Designing a nanobody against a plant U2A'/phosphoprotein 32 family protein

A helix-borne tryptophan sat at the centre of this site, ringed by nanobody side chains. It belonged to the target, a U2A'/phosphoprotein 32 family A C-terminal domain-containing protein from Mesangiospermae. All structures and binding effects described here were computed, and none was measured.

Target sequence: MVRLTADLVWKSPHFFNAIKERELDLRGNKIAVIENLGATEDQFDTIDLSDNEIVKLENVPYLNRLGTIIINNNRITRINPSIGEFLPNLHTLVLTNNRIVNLVEIDPLASIPKLQFLSLLDNNITKKPNYRLYVINKLKSLRVLDFKKVKNKERLEAKSLFASEEVMEEIKRTPPKPFSPAKTPNVSEAAEEQQVPKVVAPTPEQITAIKAAIVNSQTLEEVARLEKCT

Starting nanobody: QVQLQESGGGLVQAGGSLRLSCTTSGFTFDNGLNSWFRQAPGEEREFVGAIGSDGTFPDYADSVKGRFTISRDNAKNTFYLQMNSLKTEDTAVYYCARKDFRRYSGDPPVWGQGTQVTVSS

A model of the two together, with the target as the first chain:
């Protein structure tokens, strides 16, 4: 298990990416706990934490410049309820292939005031009834969910659906908080070969496309005054 | 242009203490990761510790944690390495270094000239 140290931040690759934003590459370091991100000195637009072993989205210091966190292929189950206090300008969060299960577990993301792009693909939360509409209703600023544009029709459906007290009570009765492993270690080693891949992380080209989509969303933002008229 | 100058090195007995200083000059003492590294003869330079511009998140290599403390004095454009409980394996040339990810994207860090620390048994 590798600690996210200031040394790791110091020696990790950083560069201007395809959309001319400053990016720090912390991928593939077996990081288990986010810490020491103050060592970035708030100088990055994008931090890529993909392909690590992170369990919680937490311990983020105040990072005013940070607009994008890419954190695919981790083990995230929980998000700090106060996360938005530390990420005032975050507009893109990619959580593909993590371990978020229950709808209420994304509620902390509502604290992020400018969050416009979110991926939760390949998390078990996507299998919950009304998943997409729940997320759309909870995250009022969201423009793209799971690489698909959020449509005004979907926002109206979400508002109507979640106005019902019966639906909200069902969400509160989600399965027990932790996923108890039903089982023990017999799957821990012997199973490494049989299944298809866990690697669903976006390639560098897909990450570039994500960033281009963000730019396109800002262009459409200028047209967004139409939303007020519709 | 940022320049770094170490001072405070010398000979000390094992178990003793020593305090190194790194004075910065140039435009901004703020905004940057300030680090200490060391290099023993015949070995690669190794990370000792770092401190951010606000002083609230120092981080240390495991080999020195609990014995070394990094601090800074922004009014003097200086940051320090307090070394306690010194061991003979701490003998090295100590360098201060600074990385400003905005100015030196893709460029090497700024390094001081180094100061010798010798710990005798």
């Amino acid at each position: 298990m590798v600690r996210l140290t200031a040394d790791l931040v110091w020696k990790s690759p950083h560069f201007f990416n395809a959309i001319k934003e400053r990016e720090l590459d912390l991928r593939g370091n077996k990081i288990a706990v986010i810490e020491n991100l103050g060592a970035t000195e708030d100088q990055f637009d994008t931090i890529d934490l993909s392909d690590n072993e992170i369990v919680k989205l937490e311990n983020v210091p105040y990072l005013n410049r940070l607009g994008t966190i890419i954190i695919n292929n981790n083990r995230i189950t929980r998000i700090n309820p106060s996360i938005g206090e530390f990420l005032p300008n975050l507009h893109t969060l990619v959580l593909t292939n993590n371990r978020i299960v229950n709808l209420v577990e994304i509620d902390p993301l509502a604290s992020i005031p400018k969050l416009q792009f979110l991926s939760l693909l390949d998390n078990n939360i996507t299998k919950k009834p009304n998943y997409r509409l729940y997320v759309i209703n909870k995250l009022k600023s969201l423009r793209v969910l799971d690489f698909k544009k959020v449509k005004n029709k979907e926002r109206l459906e979400a508002k109507s659906l979640f106005a019902s007290e019966e639906v909200m009570e069902e969400i509160k009765r989600t399965p027990p908080k932790p996923f108890s492993p039903a089982k023990t270690p017999n799957v821990s080693e012997a199973a490494e070969e049989q299944q298809v891949p866990k690697v669903v992380a976006p390639t560098p080209e897909q990450i570039t496309a994500i960033k281009a989509a963000i730019v396109n969303s800002q262009t459409l933002e200028e047209v967004a005054r139409l939303e007020k008229c519709t | 242009q940022v320049q770094l100058q170490e001072s405070g090195g010398g000979l000390v007995q094992a178990g003793g203490s020593l305090r190194l200083s790194c004075t910065t000059s140039g435009f901004t003492f703020d905004n940057g990761l300030n680090s200490w590294f060391r290099q023993a003869p015949g070995e690669e330079r190794e990370f000792v510790g770092a401190i951010g511009s606000d002083g609230t998140f120092p981080d240390y290599a495991d080999s020195v944690k609990g014995r070394f403390t990094i601090s800074r004095d922004n009014a003097k454009n200086t940051f320090y390495l307090q070394m306690n409980s010194l061991k003979t394996e701490d003998t090295a040339v100590y360098y201060c270094a600074r990385k400003d990810f905005r100015r030196y994207s893709g460029d090497p860090p700024v390094w001081g000239q180094g100061t010798q620390v010798t710990v005798s048994s």

That tryptophan, target Trp10, lay against the binder's Leu33, Ser35, Phe37, Ala97, Lys99 and Pro109. Residues are numbered sequentially along each chain, without an antibody scheme, and every change was in the binder. Each trial was built on the best design so far, called the template, and compared with it.

1. S105P+D107L changed two CDR3 residues. Ser105 had only grazed target His14, Phe15 and Phe16, and Asp107 had no lasting contact. Computed binding stayed about level, so the starting design remained the template. Pro105 settled against those strand residues, while Leu107 found no partner. The binder's Arg103 gained a backbone hydrogen bond to target Arg22, but its Phe101 lost one to target Gln43 and its Arg102 stopped packing against target Arg22. The gains and losses may have cancelled.

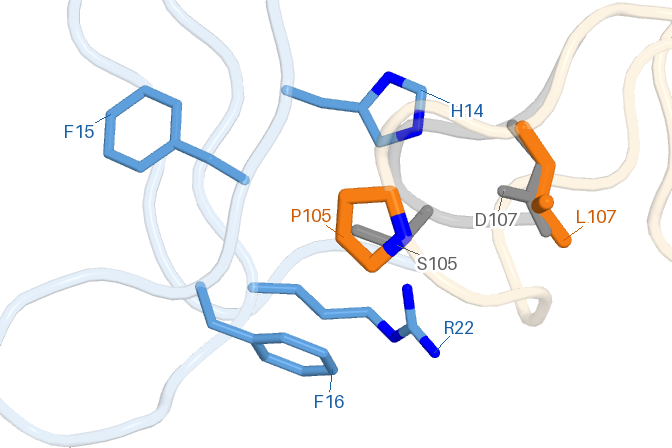
S105P+D107L beside target His14, Phe15, Phe16 and Arg22, with old side chains in gray, new ones in orange and target residues in blue. Throughout, dashed lines are the polar contacts of just the one model drawn; the description keeps to bonds found in a majority of the models.

2. S53Y+A97S replaced Ser53 in CDR2, which hydrogen-bonded to target Glu41 through both backbone and side chain, and Ala97 in CDR3, which rested against target Trp10. The pair was predicted to impair binding severely. No reliable binding pose emerged. A tyrosine may have been too bulky beside the glutamate, or a hydroxyl unwelcome against the tryptophan ring.

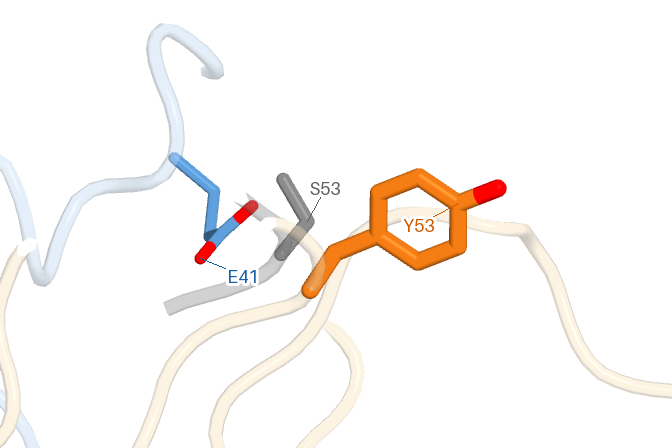
S53Y shown with target Glu41.

3. D54T+G55I+S105P altered two CDR2 residues with no stable target contact, along with Ser105 and its light touch on target His14, Phe15 and Phe16. Computed binding went up sharply, and this variant became the template. Thr54 and Ile55 both made backbone hydrogen bonds to target Glu41, and Thr54 added a side-chain bond as Ser53 lost its own. Ile55 also lay against target Gly38 and Glu41, Pro105 covered the target's strand residues including Arg22, and the binder's Asn31 reached target Gln43. Since S105P had brought no net gain alongside D107L, the closer CDR2 grip seemed the likelier cause, though no change was tested alone.

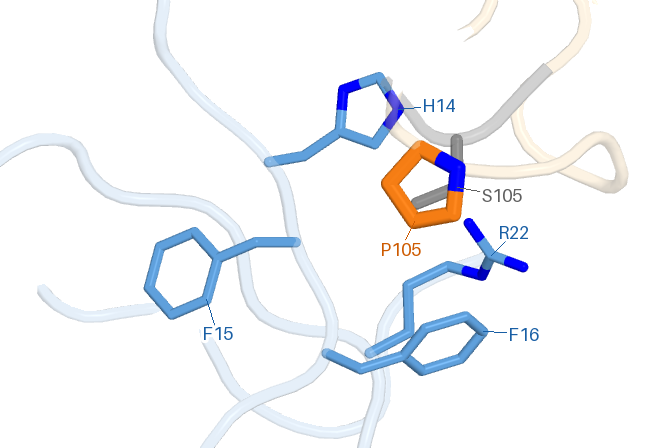
S105P shown with target His14, Phe15, Phe16 and Arg22.

4. D59I+R98N+P109Q involved Asp59 in CDR2, which formed a salt bridge with target Arg3, hydrogen-bonded to the backbone of target Ala6 and touched target Ala6 and Asn36. In CDR3, Arg98 brushed target Trp10 and Pro109 leaned on it. The variant badly underperformed in silico and could not be placed with confidence. Isoleucine can supply neither of the aspartate's polar bonds, a plausible cost, although disturbing the tryptophan's surroundings could have mattered as much.

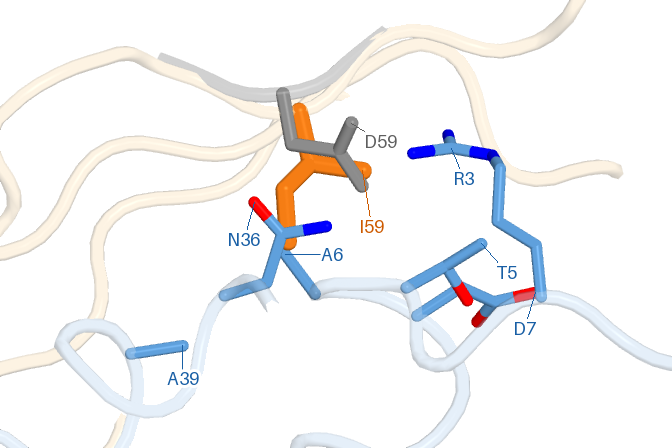
D59I laid onto the template's pose, near target Arg3, Ala6 and Asn36.

5. L33K+S35D+F101T changed Leu33 and Ser35 in CDR1, both against target Trp10, with Leu33 also meeting target Ala39. Phe101 in CDR3 had nestled among target His14, Thr40, Gln43 and Phe44, its backbone bonded to target Arg22. Computed binding fell steeply, leaving no trustworthy pose. Burying charges beside a tryptophan is usually costly, and threonine fills far less space than a phenyl ring, so either could have been responsible.

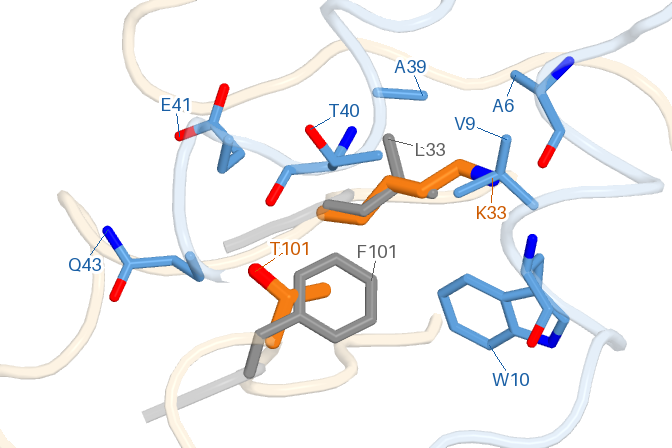
L33K+F101T laid onto the template's pose, with target Trp10, Ala39, Thr40 and Gln43.

6. D59K+R103F exchanged the aspartate paired with target Arg3 and an arginine whose backbone bonded to target Arg22. These changes were predicted to impair binding greatly, and the complex had no dependable arrangement. Lys59 would have put a positive charge by target Arg3, where the binder's Lys65 already sat close. Repulsion was a reasonable explanation, but R103F could not be excluded.

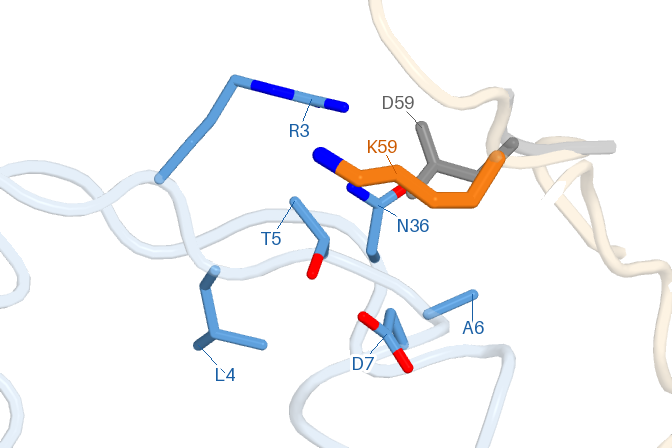
D59K laid onto the template's pose, near target Arg3, Ala6 and Asp7.

7. L33F+R102G replaced the leucine lying on target Trp10 and Ala39 and an arginine that only skimmed target Arg22 and Gln43. In silico, the variant underperformed by a wide margin. Its pose was too uncertain to read contacts from. Phenylalanine may have overfilled the space beside the tryptophan, and glycine may have loosened the stretch of CDR3 that presented Phe101.

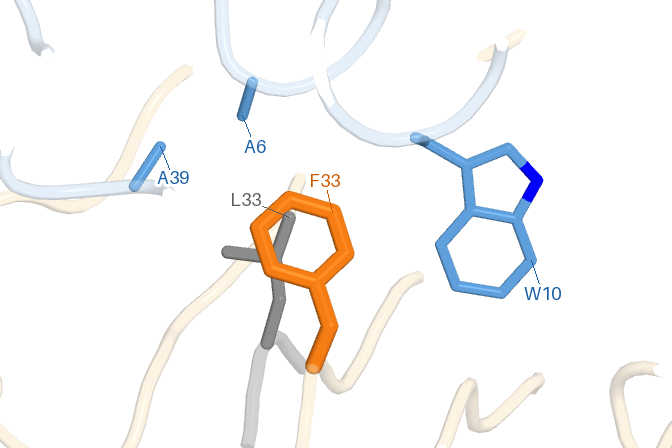
L33F shown with target Ala6, Trp10 and Ala39.

8. I55K+F101S changed Ile55, which sat against target Gly38 and Glu41, and Phe101, lodged among target His14, Thr40, Gln43 and Phe44. Computed binding went far down, with no convincing placement of the nanobody. Giving up hydrophobic packing in two loops at once probably outweighed any attraction between the lysine and the target's acidic loop.

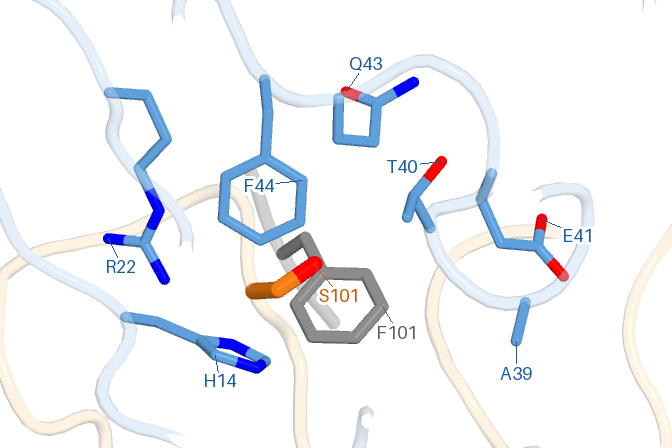
F101S shown with target His14, Arg22, Thr40, Gln43 and Phe44.

9. G52Y+R98F+P105Q altered Gly52 and Arg98, in marginal contact with target Glu41 and Trp10 respectively, and Pro105, which covered target His14, Phe15, Phe16 and Arg22. The combination was predicted to impair binding heavily. No pose was reliable enough to show why. The new aromatic rings may have lacked room, or CDR3 may have missed the proline's rigidity.

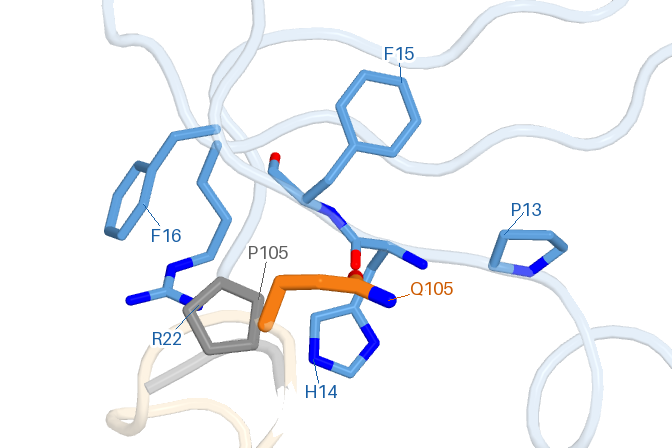
P105Q laid onto the template's pose, beside target His14, Phe15, Phe16 and Arg22.

10. F101V+R102Q+R103D rewrote consecutive CDR3 residues. Phe101 had filled the patch around target His14 and Phe44, Arg102 had lightly touched target Arg22 and Gln43, and the backbones of Phe101 and Arg103 had bonded to target Arg22. This variant underperformed severely in silico and gave no credible pose. Valine is hydrophobic but may have been too short to replace the ring, although the shift in loop charge offered another explanation.

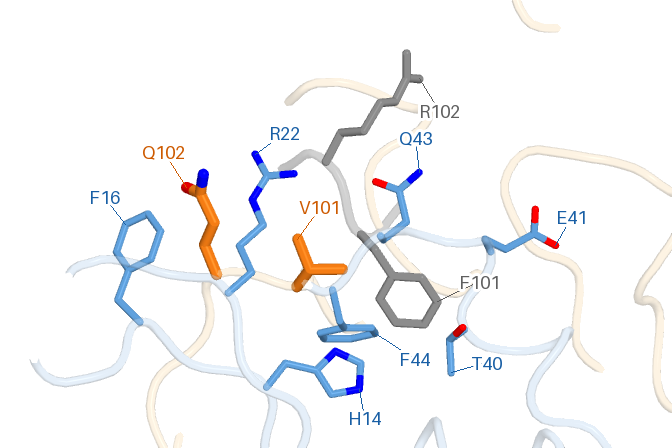
F101V+R102Q shown with target His14, Arg22, Gln43 and Phe44.

11. S53A+T56G trimmed two CDR2 side chains. Ser53 by now bonded to target Glu41 only through its backbone, and Thr56 had no persistent contact. Computed binding went up, and both changes were carried into the template. Ala53 kept the backbone bond, while Gly56 formed a backbone-to-backbone hydrogen bond with target Gly38 and a backbone bond to target Glu41. Glycine can adopt angles that threonine resists, which probably let the loop fit closer, and the serine hydroxyl appeared dispensable.

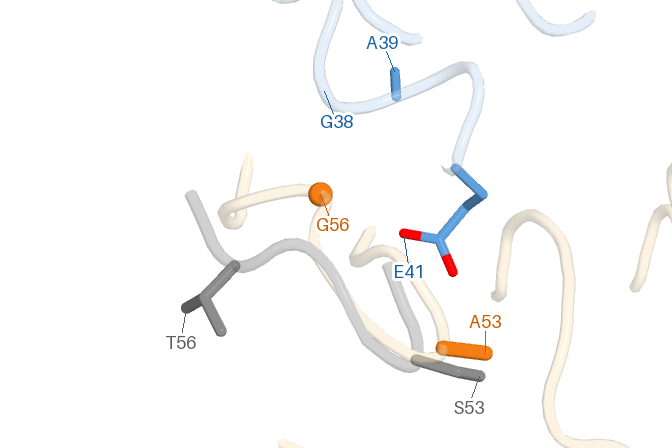
S53A+T56G shown with target Gly38, Ala39 and Glu41.

12. A50Y+P105L replaced Ala50, which just reached target Ala6, and Pro105, seated on target His14, Phe15 and Phe16. A large drop in computed binding followed. Tyr50 met target Ala6 and Ala39 and hydrogen-bonded to target Glu41, but Leu105 no longer lay against target His14. The binder also lost the Asp59 salt bridge to target Arg3 and the Arg103 backbone bond to target Arg22. The new contacts apparently could not repay the established ones that were lost.

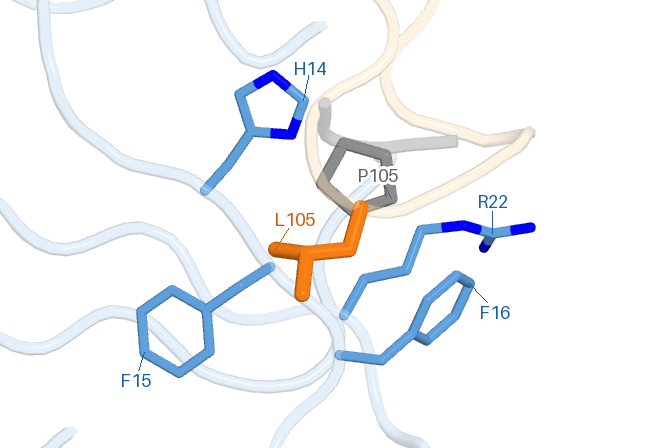
P105L shown with target His14, Phe15, Phe16 and Arg22.

13. N31S+I55R+R103G made a change in each CDR. Asn31 had rested on target Gln43, Ile55 on target Gly38, Glu41 and Asp42, and the Arg103 backbone had bonded to target Arg22. The variant underperformed the template in silico. Arg55 gained a salt bridge with target Asp42 and a hydrogen bond to the backbone of target Tyr62, and Gly103 kept its backbone bond. However, Arg55 did not pack against target Gly38, Ser31 made only glancing contact, and Gly56 lost both its hydrogen bonds. The close CDR2 fit may have been worth more than the added charge pair.

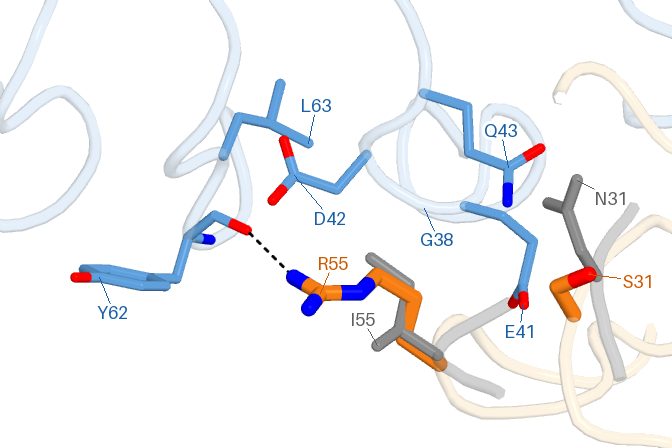
N31S+I55R shown with target Gly38, Glu41, Asp42, Gln43 and Tyr62.

14. T54Y+P109W put large aromatics in place of Thr54, hydrogen-bonded to target Glu41, and Pro109, which bordered target Trp10. The changes were predicted to impair binding strongly, and the nanobody took a different pose. There, Tyr54 lay against target Trp10 and retained only a backbone bond to target Glu41, while Trp109 had no consistent partner. The shift suggested that the original arrangement could not accommodate one or both rings.

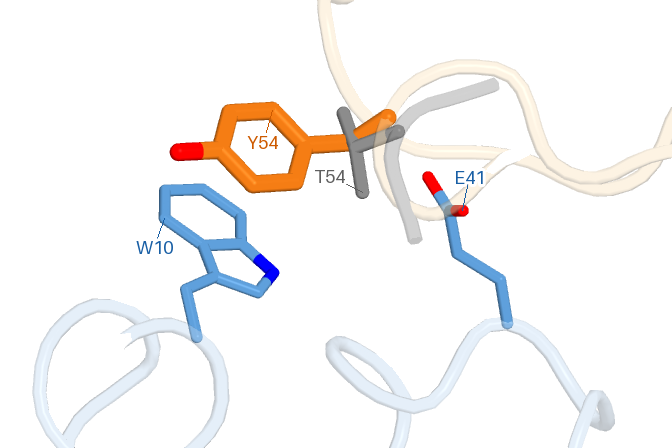
T54Y with target Trp10 and Glu41, the template laid onto the variant's pose.

15. D59W+F101Q+P105L changed the binder's salt-bridge partner for target Arg3, its ring against target His14 and Phe44, and its proline on the target strand. Computed binding went down drastically, and no pose could be trusted. Each position had figured in earlier large losses, always with other changes, so several contacts may have suffered without any one being clearly responsible.

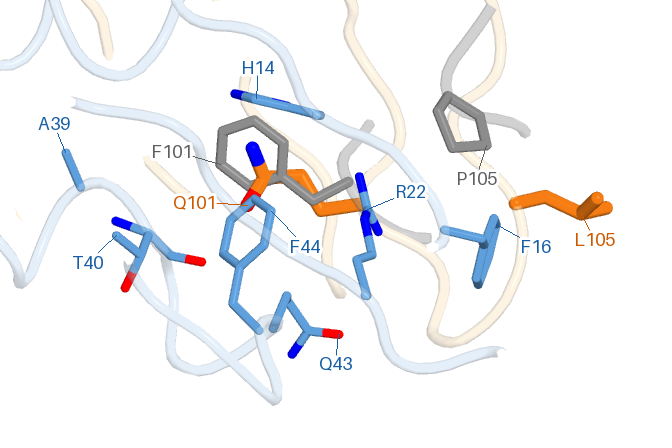
F101Q+P105L shown with target His14, Phe16, Arg22, Gln43 and Phe44.

16. F29Y+A53S+I55G altered Phe29, which had no regular target contact, and restored two starting residues. Ala53 and Ile55 had both made backbone bonds to target Glu41, and Ile55 had covered target Gly38, Glu41 and Asp42. The variant greatly underperformed in silico. Ser53 regained its side-chain bond and the binder's Phe57 met target Gly38 and Ala39, but neither Tyr29 nor Gly55 held a contact. Thr54 lost its bonds to target Glu41, and Gly56 its bond to target Gly38. Isoleucine may have braced the loop, or Ser53 may have competed with Thr54 for the glutamate.

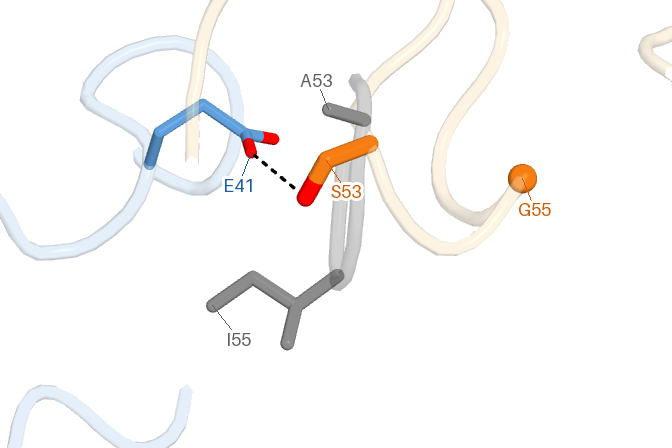
A53S+I55G with target Glu41, the template laid onto the variant's pose.

The best design was the one from trial 11, carrying S53A+D54T+G55I+T56G+S105P. It far outperformed the starting nanobody in silico, and its interface was predicted with confidence.

Final nanobody: QVQLQESGGGLVQAGGSLRLSCTTSGFTFDNGLNSWFRQAPGEEREFVGAIGATIGFPDYADSVKGRFTISRDNAKNTFYLQMNSLKTEDTAVYYCARKDFRRYPGDPPVWGQGTQVTVSS

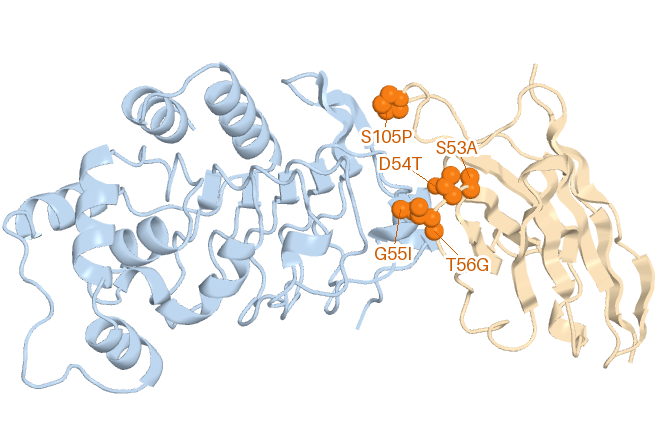
The final complex, with the target in pale blue, the binder in pale orange and side chains that differ from the start as orange spheres.

The predictions favored, most clearly, a CDR2 that wrapped its backbone around target Glu41 and approached target Gly38. The best combination had a small residue at binder position 53, a hydrogen-bonding threonine at 54, a hydrophobic isoleucine at 55 and glycine at 56. Around target Trp10, they favored keeping the binder's compact, uncharged Leu33, Ser35, Ala97 and Pro109, alongside Phe37 and Lys99, which were never varied. The best design also kept an acidic Asp59 facing target Arg3, an aromatic Phe101 against target His14 and Phe44, and CDR3 backbone bonds to target Arg22. Its Pro105 fitted the target strand, though it showed no independent benefit.

The predictions disfavored variants that added bulky rings to CDR2 or beside target Trp10, put new charges against that tryptophan, removed the binder's acid at 59, or replaced its Ile55 or Phe101. Because those changes came in groups, the warnings apply more firmly to the combinations than to any single residue. A new hydrogen bond or salt bridge was not enough to raise computed binding in variants that also lost the salt bridge to target Arg3 or the close CDR2 fit.